User: I have a nanobody designed against an ATPase from Bacillota, possibly a single domain of that protein.

Target: MNNRNETRYFQVALTTLDENVLARELRPLKEIRDSYPKYLLTMDTFNKDANYDGIQKKNILDWLLEKD

Starting nanobody: QVQLQESGGGLVQAGGSLRLSCAASGSPMQLTYNGWYRQAPGKEREFVAGIMHVVTVNYADSVKGRFTISRDNAKNTVYLQMNSLKPEDTAVYYCAVIRYVETDKTQQNNYIGSYWGQGTQVTVSS

Computed backbone of the complex, before any changes:
């Protein structure tokens, strides 16, 4: 039995306060053509529920504490 | 399964220094995020310092210039050097790891797991 739902793509960013940094960190995830979940993990708390065309922003501490 | 053990906490006077260590066992570190967090009584756990790759670091504003995070991959150990300690630095300090591996595709990472240590108490007296 194969369970392919376990694939999750990540990028980790120190901050998203700089628009150029944000664009650079999102680019590899936007190039993936499959439908597996894609996350941008960040250290900042600004706009922590943001979604960038299906790429879900998550704060790293919230991720580590298993918060939504 | 990664197991994390912090050490190096204790009681120190304001202006003093401590070095915390976080030793990892169970899996070799490859691509990881390593972070230090702290929790004071009655407060939420908060970010202190983070490191990914060899030299990419970030700090909370309240500790910049006083704390330094570093990593020794050969020893699977992350350090937090804490200088010029203040009473408001009093907390339980936790290390945390997010482990992932690079896929075939450029700059893409598959999540493996997230792990916490048990914490080490740092108490800074005035």
């Amino acid at each position: 039995m194969n369970n392919r739902n376990e694939t999750r793509y990540f990028q980790v960013a120190l901050t998203t306060l700089d628009e150029n940094v944000l664009a650079r960190e999102l680019r590899p995830l936007k190039e993936i053509r499959d439908s597996y979940p894609k996350y941008l993990l960040t250290m900042d708390t600004f706009n922590k529920d943001a979604n960038y065309d299906g790429i879900q922003k998550k704060n790293i501490l919230d991720w580590l504490l298993e918060k939504d | 399964q990664v197991q994390l053990q912090e050490s190096g906490g204790g009681l120190v006077q304001a202006g003093g220094s401590l070095r915390l260590s976080c030793a990892a066992s169970g899996s070799p570190m490859q691509l990881t995020y390593n972070g230090w967090y702290r929790q004071a009584p009655g407060k939420e756990r908060e970010f202190v310092a983070g490191i990914m790759h060899v030299v990419t670091v970030n700090y909370a504003d309240s500790v910049k210039g006083r704390f330094t995070i570093s990593r020794d991959n050969a020893k699977n150990t992350v350090y937090l050097q804490m200088n010029s300690l203040k009473p408001e630095d009093t907390a339980v300090y936790y290390c945390a790891v997010i482990r992932y591996v690079e896929t075939d595709k450029t700059q893409q990472n598959n999540y493996i797991g997230s792990y916490w240590g048990q914490g080490t108490q740092v108490t800074v007296s005035s």

How does it sit?

Reply: Structures and binding effects here are all computed, so they may be mistaken. Numbering runs sequentially along each chain, without an antibody scheme.

The nanobody's CDR3 follows a target strand, with Asn109 and Tyr111 pairing backbone to backbone with the target's Phe10 and Arg8. Its framework residues Tyr37 and Trp116 rest on a helix bearing Leu61 and Leu64, while CDR2 covers the target's Val12, Leu14 and Met43.

User: What happens if the binder's Gly50 goes to Arg and Tyr111 to Asn?

Reply: This variant ranks lower than the start and has no reliable pose. Gly50 in CDR2 only grazes the target's Met43, whereas Tyr111 lies against Arg8, Phe10 and Trp63. Crowding at 50 or losing that ring could be responsible.

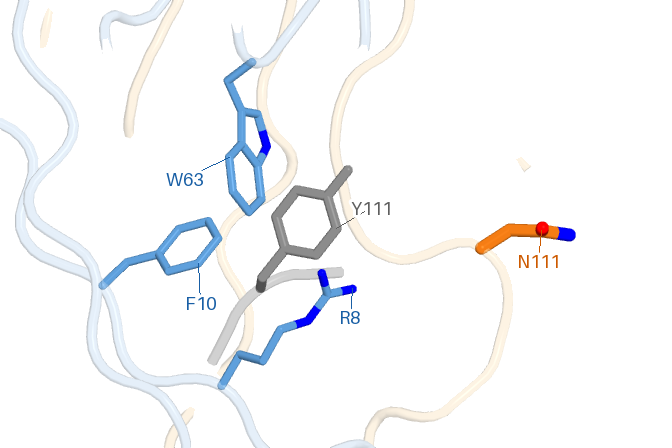
Tyr111 to Asn, overlaid on the earlier pose near Arg8, Phe10 and Trp63, with the old side chain gray, the new one orange and target residues blue. Dashes in these pictures mark polar contacts in a single prediction; the text follows the consensus of the predictions, so the two can differ.

User: And Thr56 to Phe with Tyr111 to Gly?

Reply: Predicted affinity decreases, again without a trustworthy pose. Phenylalanine adds bulk where CDR2's Thr56 touches the target's Leu14, and glycine strips position 111 of its side chain. The start remains the current lead.

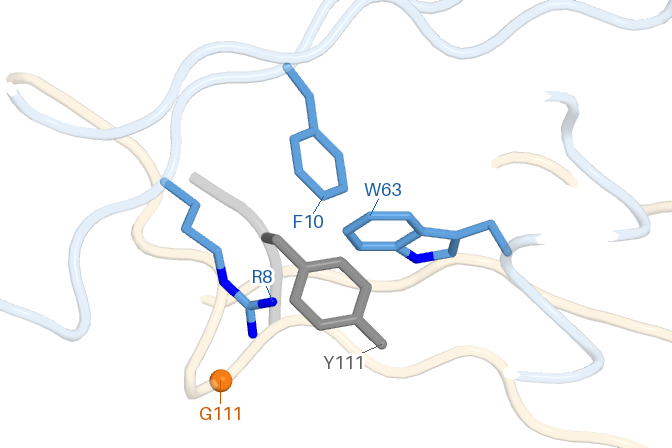
Tyr111 to Gly, overlaid on the earlier pose beside the target's Arg8, Phe10 and Trp63.

User: How about Tyr33 to Glu and Tyr100 to Ala?

Reply: The pair is inferior by the score, and its placement is uncertain. Tyr33 in CDR1 lies on the target's Met43 and Ile60, a greasy patch that probably suits a charge poorly. CDR3's Tyr100, which brushes Val12, loses its ring too.

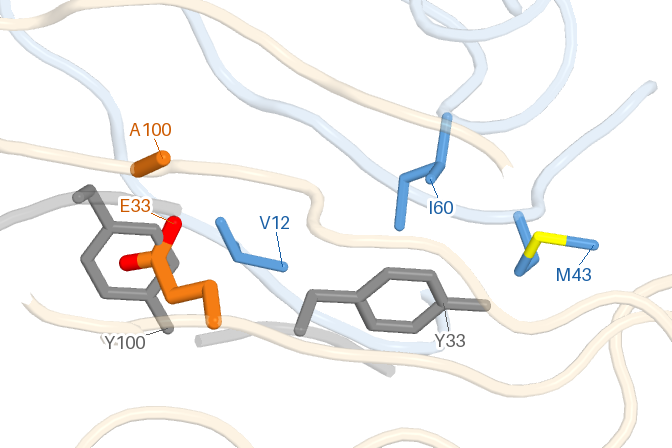
Tyr33 to Glu and Tyr100 to Ala, with the target's Val12, Met43 and Ile60.

User: What about Gly50 to Lys with Asn110 to Trp?

Reply: It is predicted to bind more weakly, with no dependable pose. Both edits enlarge residues that scarcely reach the target, Gly50 at Met43 and CDR3's Asn110 at Thr7 through Tyr9. Either may fit badly.

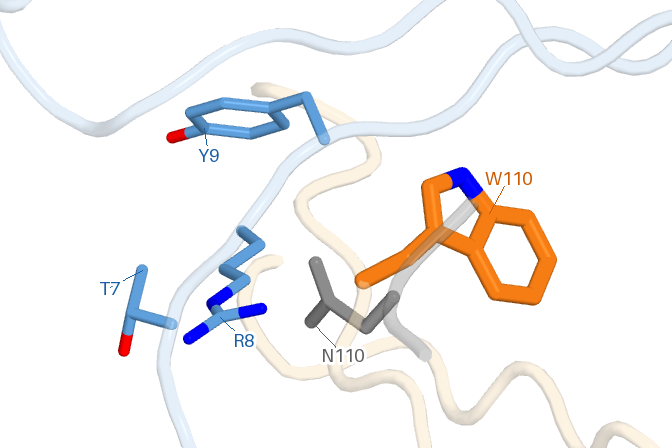
Asn110 to Trp beside the target's Thr7, Arg8 and Tyr9.

User: Next, Asn58 to Met and Asn110 to Arg?

Reply: Predicted affinity increases greatly, making this the current lead. Met58 in CDR2 keeps asparagine's contacts with the target's Leu14 and Met43, but its nonpolar chain plausibly matches them better. Arg110 settles against Thr7 and Tyr9, which asparagine hardly reached. The binder's Ile98 also picks up Ile60, and Gln108 picks up Pro28. The edits' separate shares are unknown.

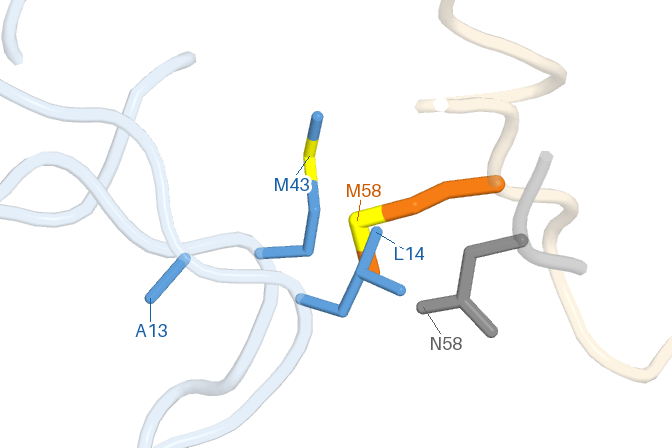
Asn58 to Met near the target's Ala13, Leu14 and Met43.

User: From there, Asn109 to Phe and Tyr111 to Phe?

Reply: That ranks far lower. Both backbone pairings survive, and Phe111 keeps tyrosine's neighbors. Position 109 loses a side-chain hydrogen bond to the target's Phe10 backbone, and the binder's Tyr33 and Ile98 let go of Met43 and Ile60, respectively. These losses may contribute.

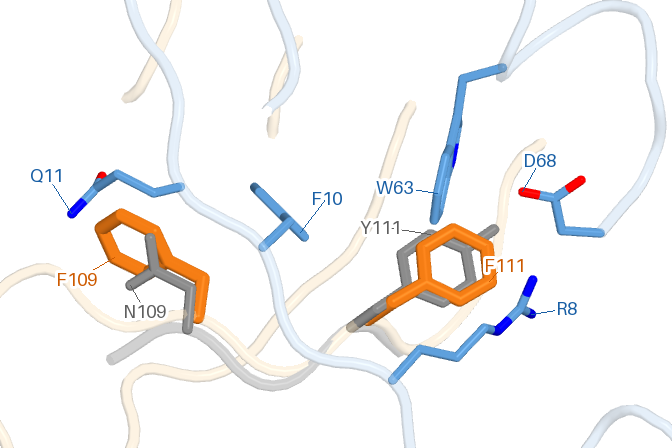
Asn109 to Phe and Tyr111 to Phe, with the target's Arg8, Phe10, Gln11, Trp63 and Asp68.

User: What do Tyr33 to Ile and Gln108 to Val do?

Reply: Together they are predicted to bind more tightly, and both carry forward into the current lead. Ile33 trades the target's Met43 and Ile60 for Phe10. Val108 in CDR3 gives up a hydrogen bond to Pro28's backbone, but keeps touching Pro28 and Ile32 and adds Tyr9 and Leu29. That hydrophobic cluster appears to suit a compact, nonpolar side chain.

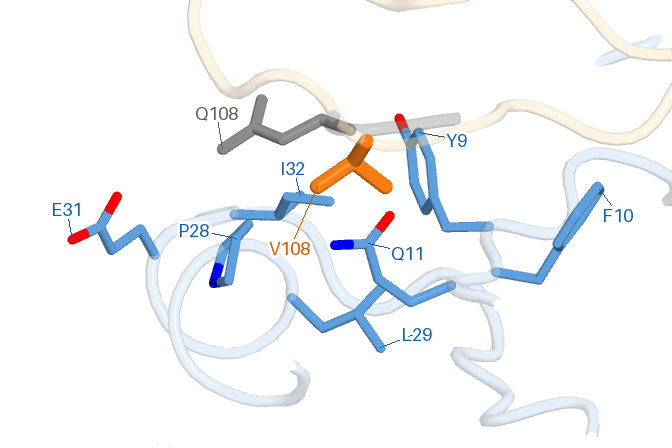
Gln108 to Val among target residues including Tyr9, Pro28, Leu29 and Ile32.

User: And Ala96 to Ser with Tyr100 to Gln?

Reply: Predicted affinity drops sharply. In CDR3, position 96 still meets the target's Leu64, and position 100 stays on Phe10, where the current lead's tyrosine lies. Elsewhere, the binder's Arg110 loses Tyr9 while Ile33 gains Val12. More polar groups against hydrophobic partners may be the cost.

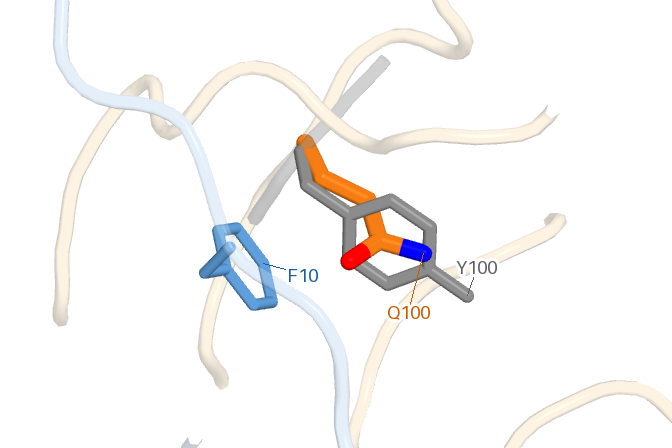
Tyr100 to Gln beside the target's Phe10.

User: Suppose Arg110 goes to Trp and Tyr111 to Trp.

Reply: The variant is far inferior by the score and cannot be placed confidently. Arg110 had rested on the target's Thr7 and Tyr9, and Tyr111 on Arg8, Phe10 and Trp63. Adjacent indole rings might be too bulky along this strand.

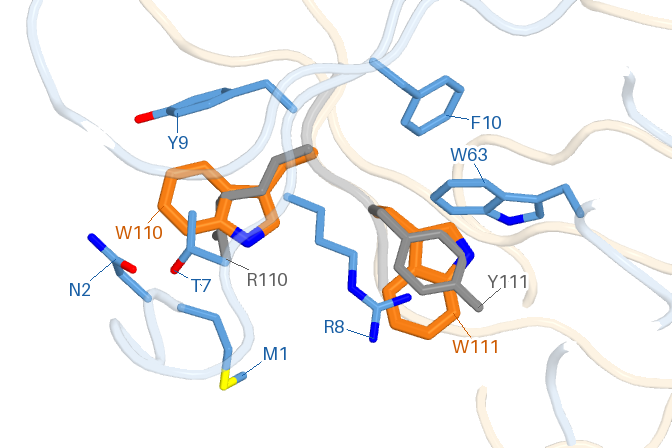
Arg110 to Trp and Tyr111 to Trp, with target residues including Thr7 through Phe10 and Trp63.

User: How does Tyr100 to Asn fare with Thr106 to Arg?

Reply: It is predicted to bind much more weakly, and no convincing pose emerges. Asparagine removes the ring lying on the target's Phe10, while arginine brings length and charge where CDR3's Thr106 touches Ile32. Either could disrupt nonpolar packing.

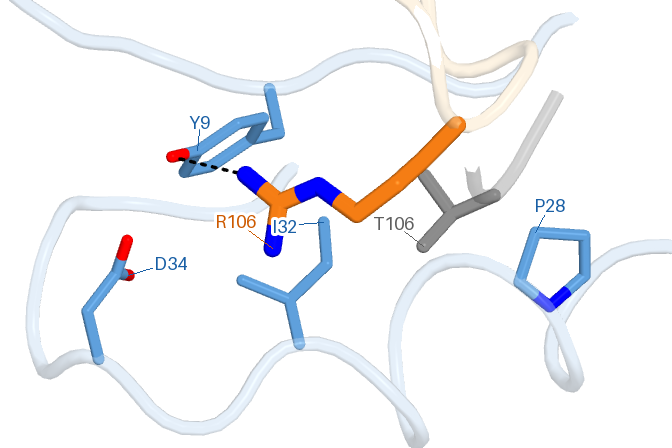
Thr106 to Arg near the target's Tyr9, Pro28, Ile32 and Asp34.

User: What about Thr103 to Met and Ser114 to Arg?

Reply: These CDR3 edits rank lower. Met103 stays on the target's Tyr9. Where serine only skimmed Trp63 and Leu64, Arg114 hydrogen-bonds to the backbones of Trp63 and Glu66 and forms a salt bridge with Asp68. However, the binder's Tyr37 moves from Leu61 to Leu65, Ala96 loses Leu64, and Arg110 loses Thr7. The new polar bonds may not repay that disturbed packing.

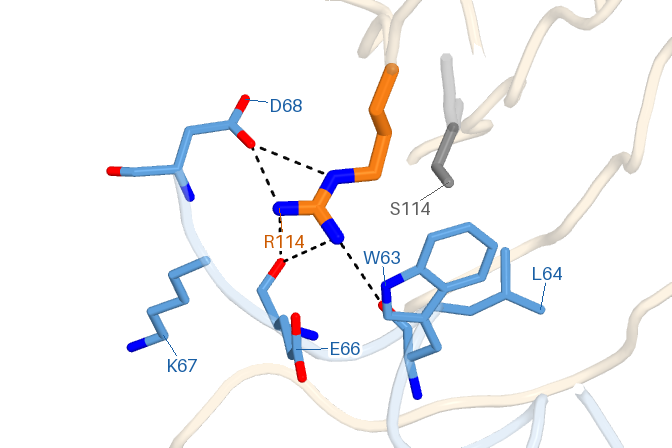
Ser114 to Arg with the target's Trp63, Leu64, Glu66, Lys67 and Asp68.

User: And Asn109 to Leu with Gly113 to Tyr?

Reply: Predicted affinity falls steeply, leaving the pose unresolved. Asn109 had paired with the target's Phe10, while Gly113 had no stable contact. Replacing that glycine could restrict how CDR3 bends, though leucine may equally be responsible.

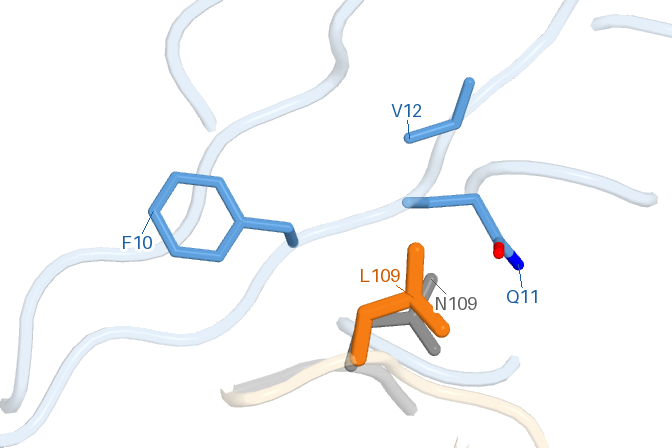
Asn109 to Leu near the target's Phe10, Gln11 and Val12.

User: What of Gln107 to Asn and Tyr111 to Gln?

Reply: This ranks much lower. CDR3's position 107 only grazes the target's Gln11 either way. Gln111 keeps the backbone pairing and still touches Phe10 and Trp63, but exchanges packing against Arg8 for a hydrogen bond to it. An amide may be a poor substitute for the ring here.

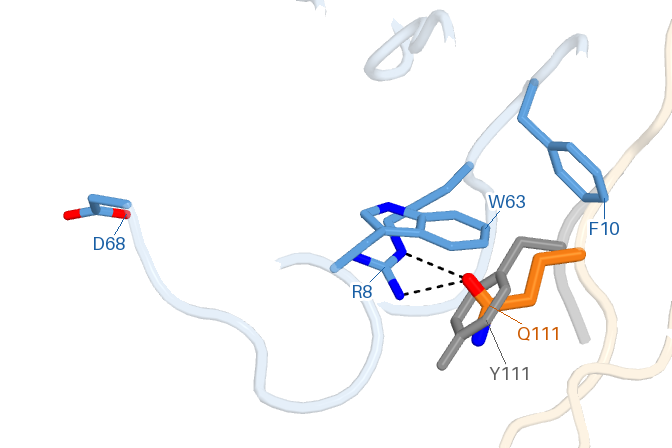
Tyr111 to Gln with the target's Arg8, Phe10, Trp63 and Asp68.

User: How about Asn109 to Phe with Tyr111 to Gly?

Reply: Weaker binding is predicted. Both backbone pairings persist, but Gly111 loses all packing against the target's Arg8, Phe10 and Trp63. Ile32 also exchanges the binder's Val108 for Lys105. The earlier double phenylalanine variant fell further, from a different lead, so ring loss alone doesn't explain the sizes of these drops.

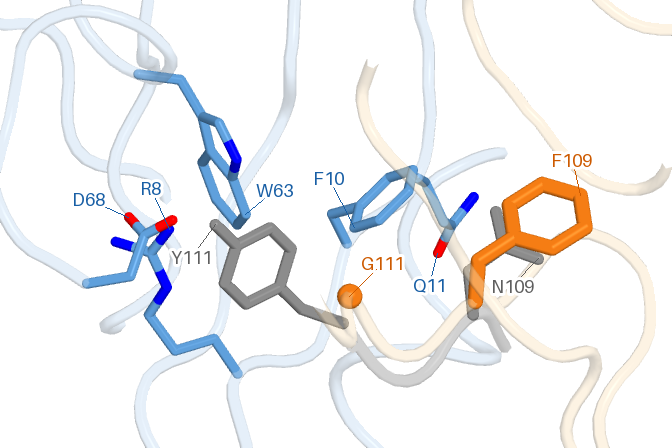
Asn109 to Phe and Tyr111 to Gly, with the target's Arg8, Phe10, Gln11, Trp63 and Asp68.

User: And Asn109 to Asp with Ile112 to Arg?

Reply: It is inferior by the score. Asp109 meets the target's Phe10 just as asparagine does, and neighboring CDR3 position 112 makes no lasting contact before or after. The contacts don't explain this result.

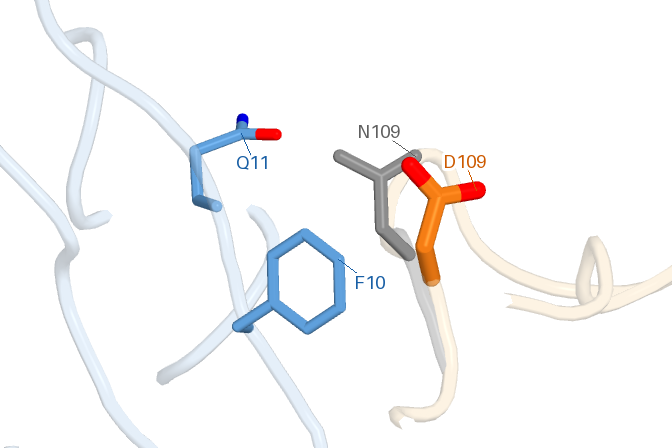
Asn109 to Asp beside the target's Phe10 and Gln11.

User: What happens with Met52 to Leu and Thr103 to Val?

Reply: Predicted affinity increases, and this becomes the current lead. Where methionine touched only the target's Val12, Leu52 in CDR2 also reaches Leu14 and Met43, apparently filling that patch better. Val103 stays on Tyr9, with a methyl replacing threonine's hydroxyl. The binder's Ile33 gains Val12, though Arg110 loses Tyr9. Either edit or both could help.

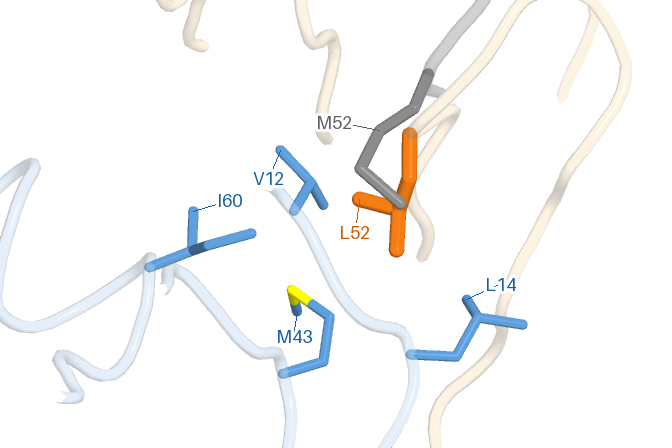
Met52 to Leu among the target's Val12, Leu14, Met43 and Ile60.

User: From that design, Ile98 to Asp and Tyr111 to Phe?

Reply: The variant ranks far lower, and its pose shifts. CDR3's Ile98 had nestled against the target's Trp63 and Leu64; aspartate instead hydrogen-bonds to Trp63 and forms a salt bridge with Lys67. Phe111 retains Arg8 but loses Phe10 and Trp63, and the binder's Tyr37 and Phe47 change partners. A charge in this hydrophobic patch plausibly displaces the nanobody.

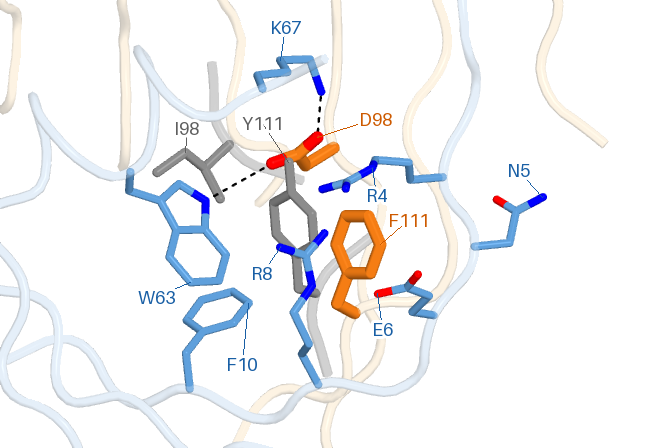
Ile98 to Asp and Tyr111 to Phe, with target residues including Arg8, Phe10, Trp63 and Lys67.

User: And Leu31 to Phe with Ile98 to Asp?

Reply: Much weaker binding is predicted, without a credible pose. Leu31 in CDR1 has no consistent target contact, so suspicion falls again on replacing the isoleucine against Trp63 and Leu64, although that edit is never isolated.

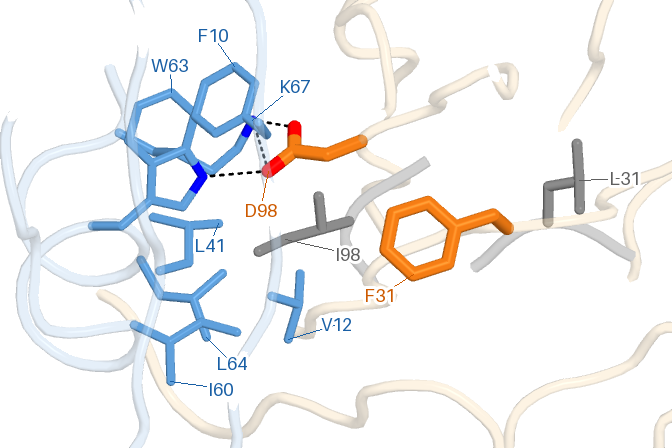
Leu31 to Phe and Ile98 to Asp, with target residues including Phe10, Ile60, Trp63 and Leu64.

User: Which design is best overall?

Reply: The current lead, combining Tyr33 to Ile, Met52 to Leu, Asn58 to Met, Thr103 to Val, Gln108 to Val and Asn110 to Arg. It ranks far higher than the start, with moderate confidence in its predicted interface.

Final sequence: QVQLQESGGGLVQAGGSLRLSCAASGSPMQLTINGWYRQAPGKEREFVAGILHVVTVMYADSVKGRFTISRDNAKNTVYLQMNSLKPEDTAVYYCAVIRYVEVDKTQVNRYIGSYWGQGTQVTVSS

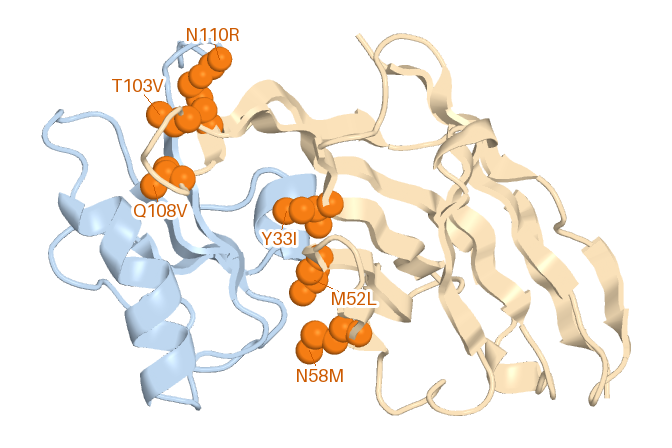
The final complex, with the target pale blue, the binder pale orange and side chains that differ from the start as orange spheres.

User: So what does this target want from a binder?

Reply: The predictions favor a CDR3 paired along the target's Arg8 to Phe10 strand, surrounded by hydrophobic packing. They favor retaining the binder's Asn109 and Tyr111 there, since every variant replacing either ranks lower, and likewise Tyr100 against Phe10. Arginine at 110 is compatible with the strand's edge.

Modest aliphatic side chains are favored nearby: Ile33 on the target's Phe10 and Val12, Leu52 and Met58 on Leu14 and Met43, Val103 on Tyr9, and Val108 among Tyr9, Pro28, Leu29 and Ile32. The binder's Tyr37, Ala96, Ile98 and Trp116 cover the helix around Leu64.

Edits always come in pairs, so single-position rules remain inferences. Still, the predictions argue against acids at binder positions 33 and 98, long basic residues at 50, tryptophan at 110, and salt bridges gained at the expense of hydrophobic packing.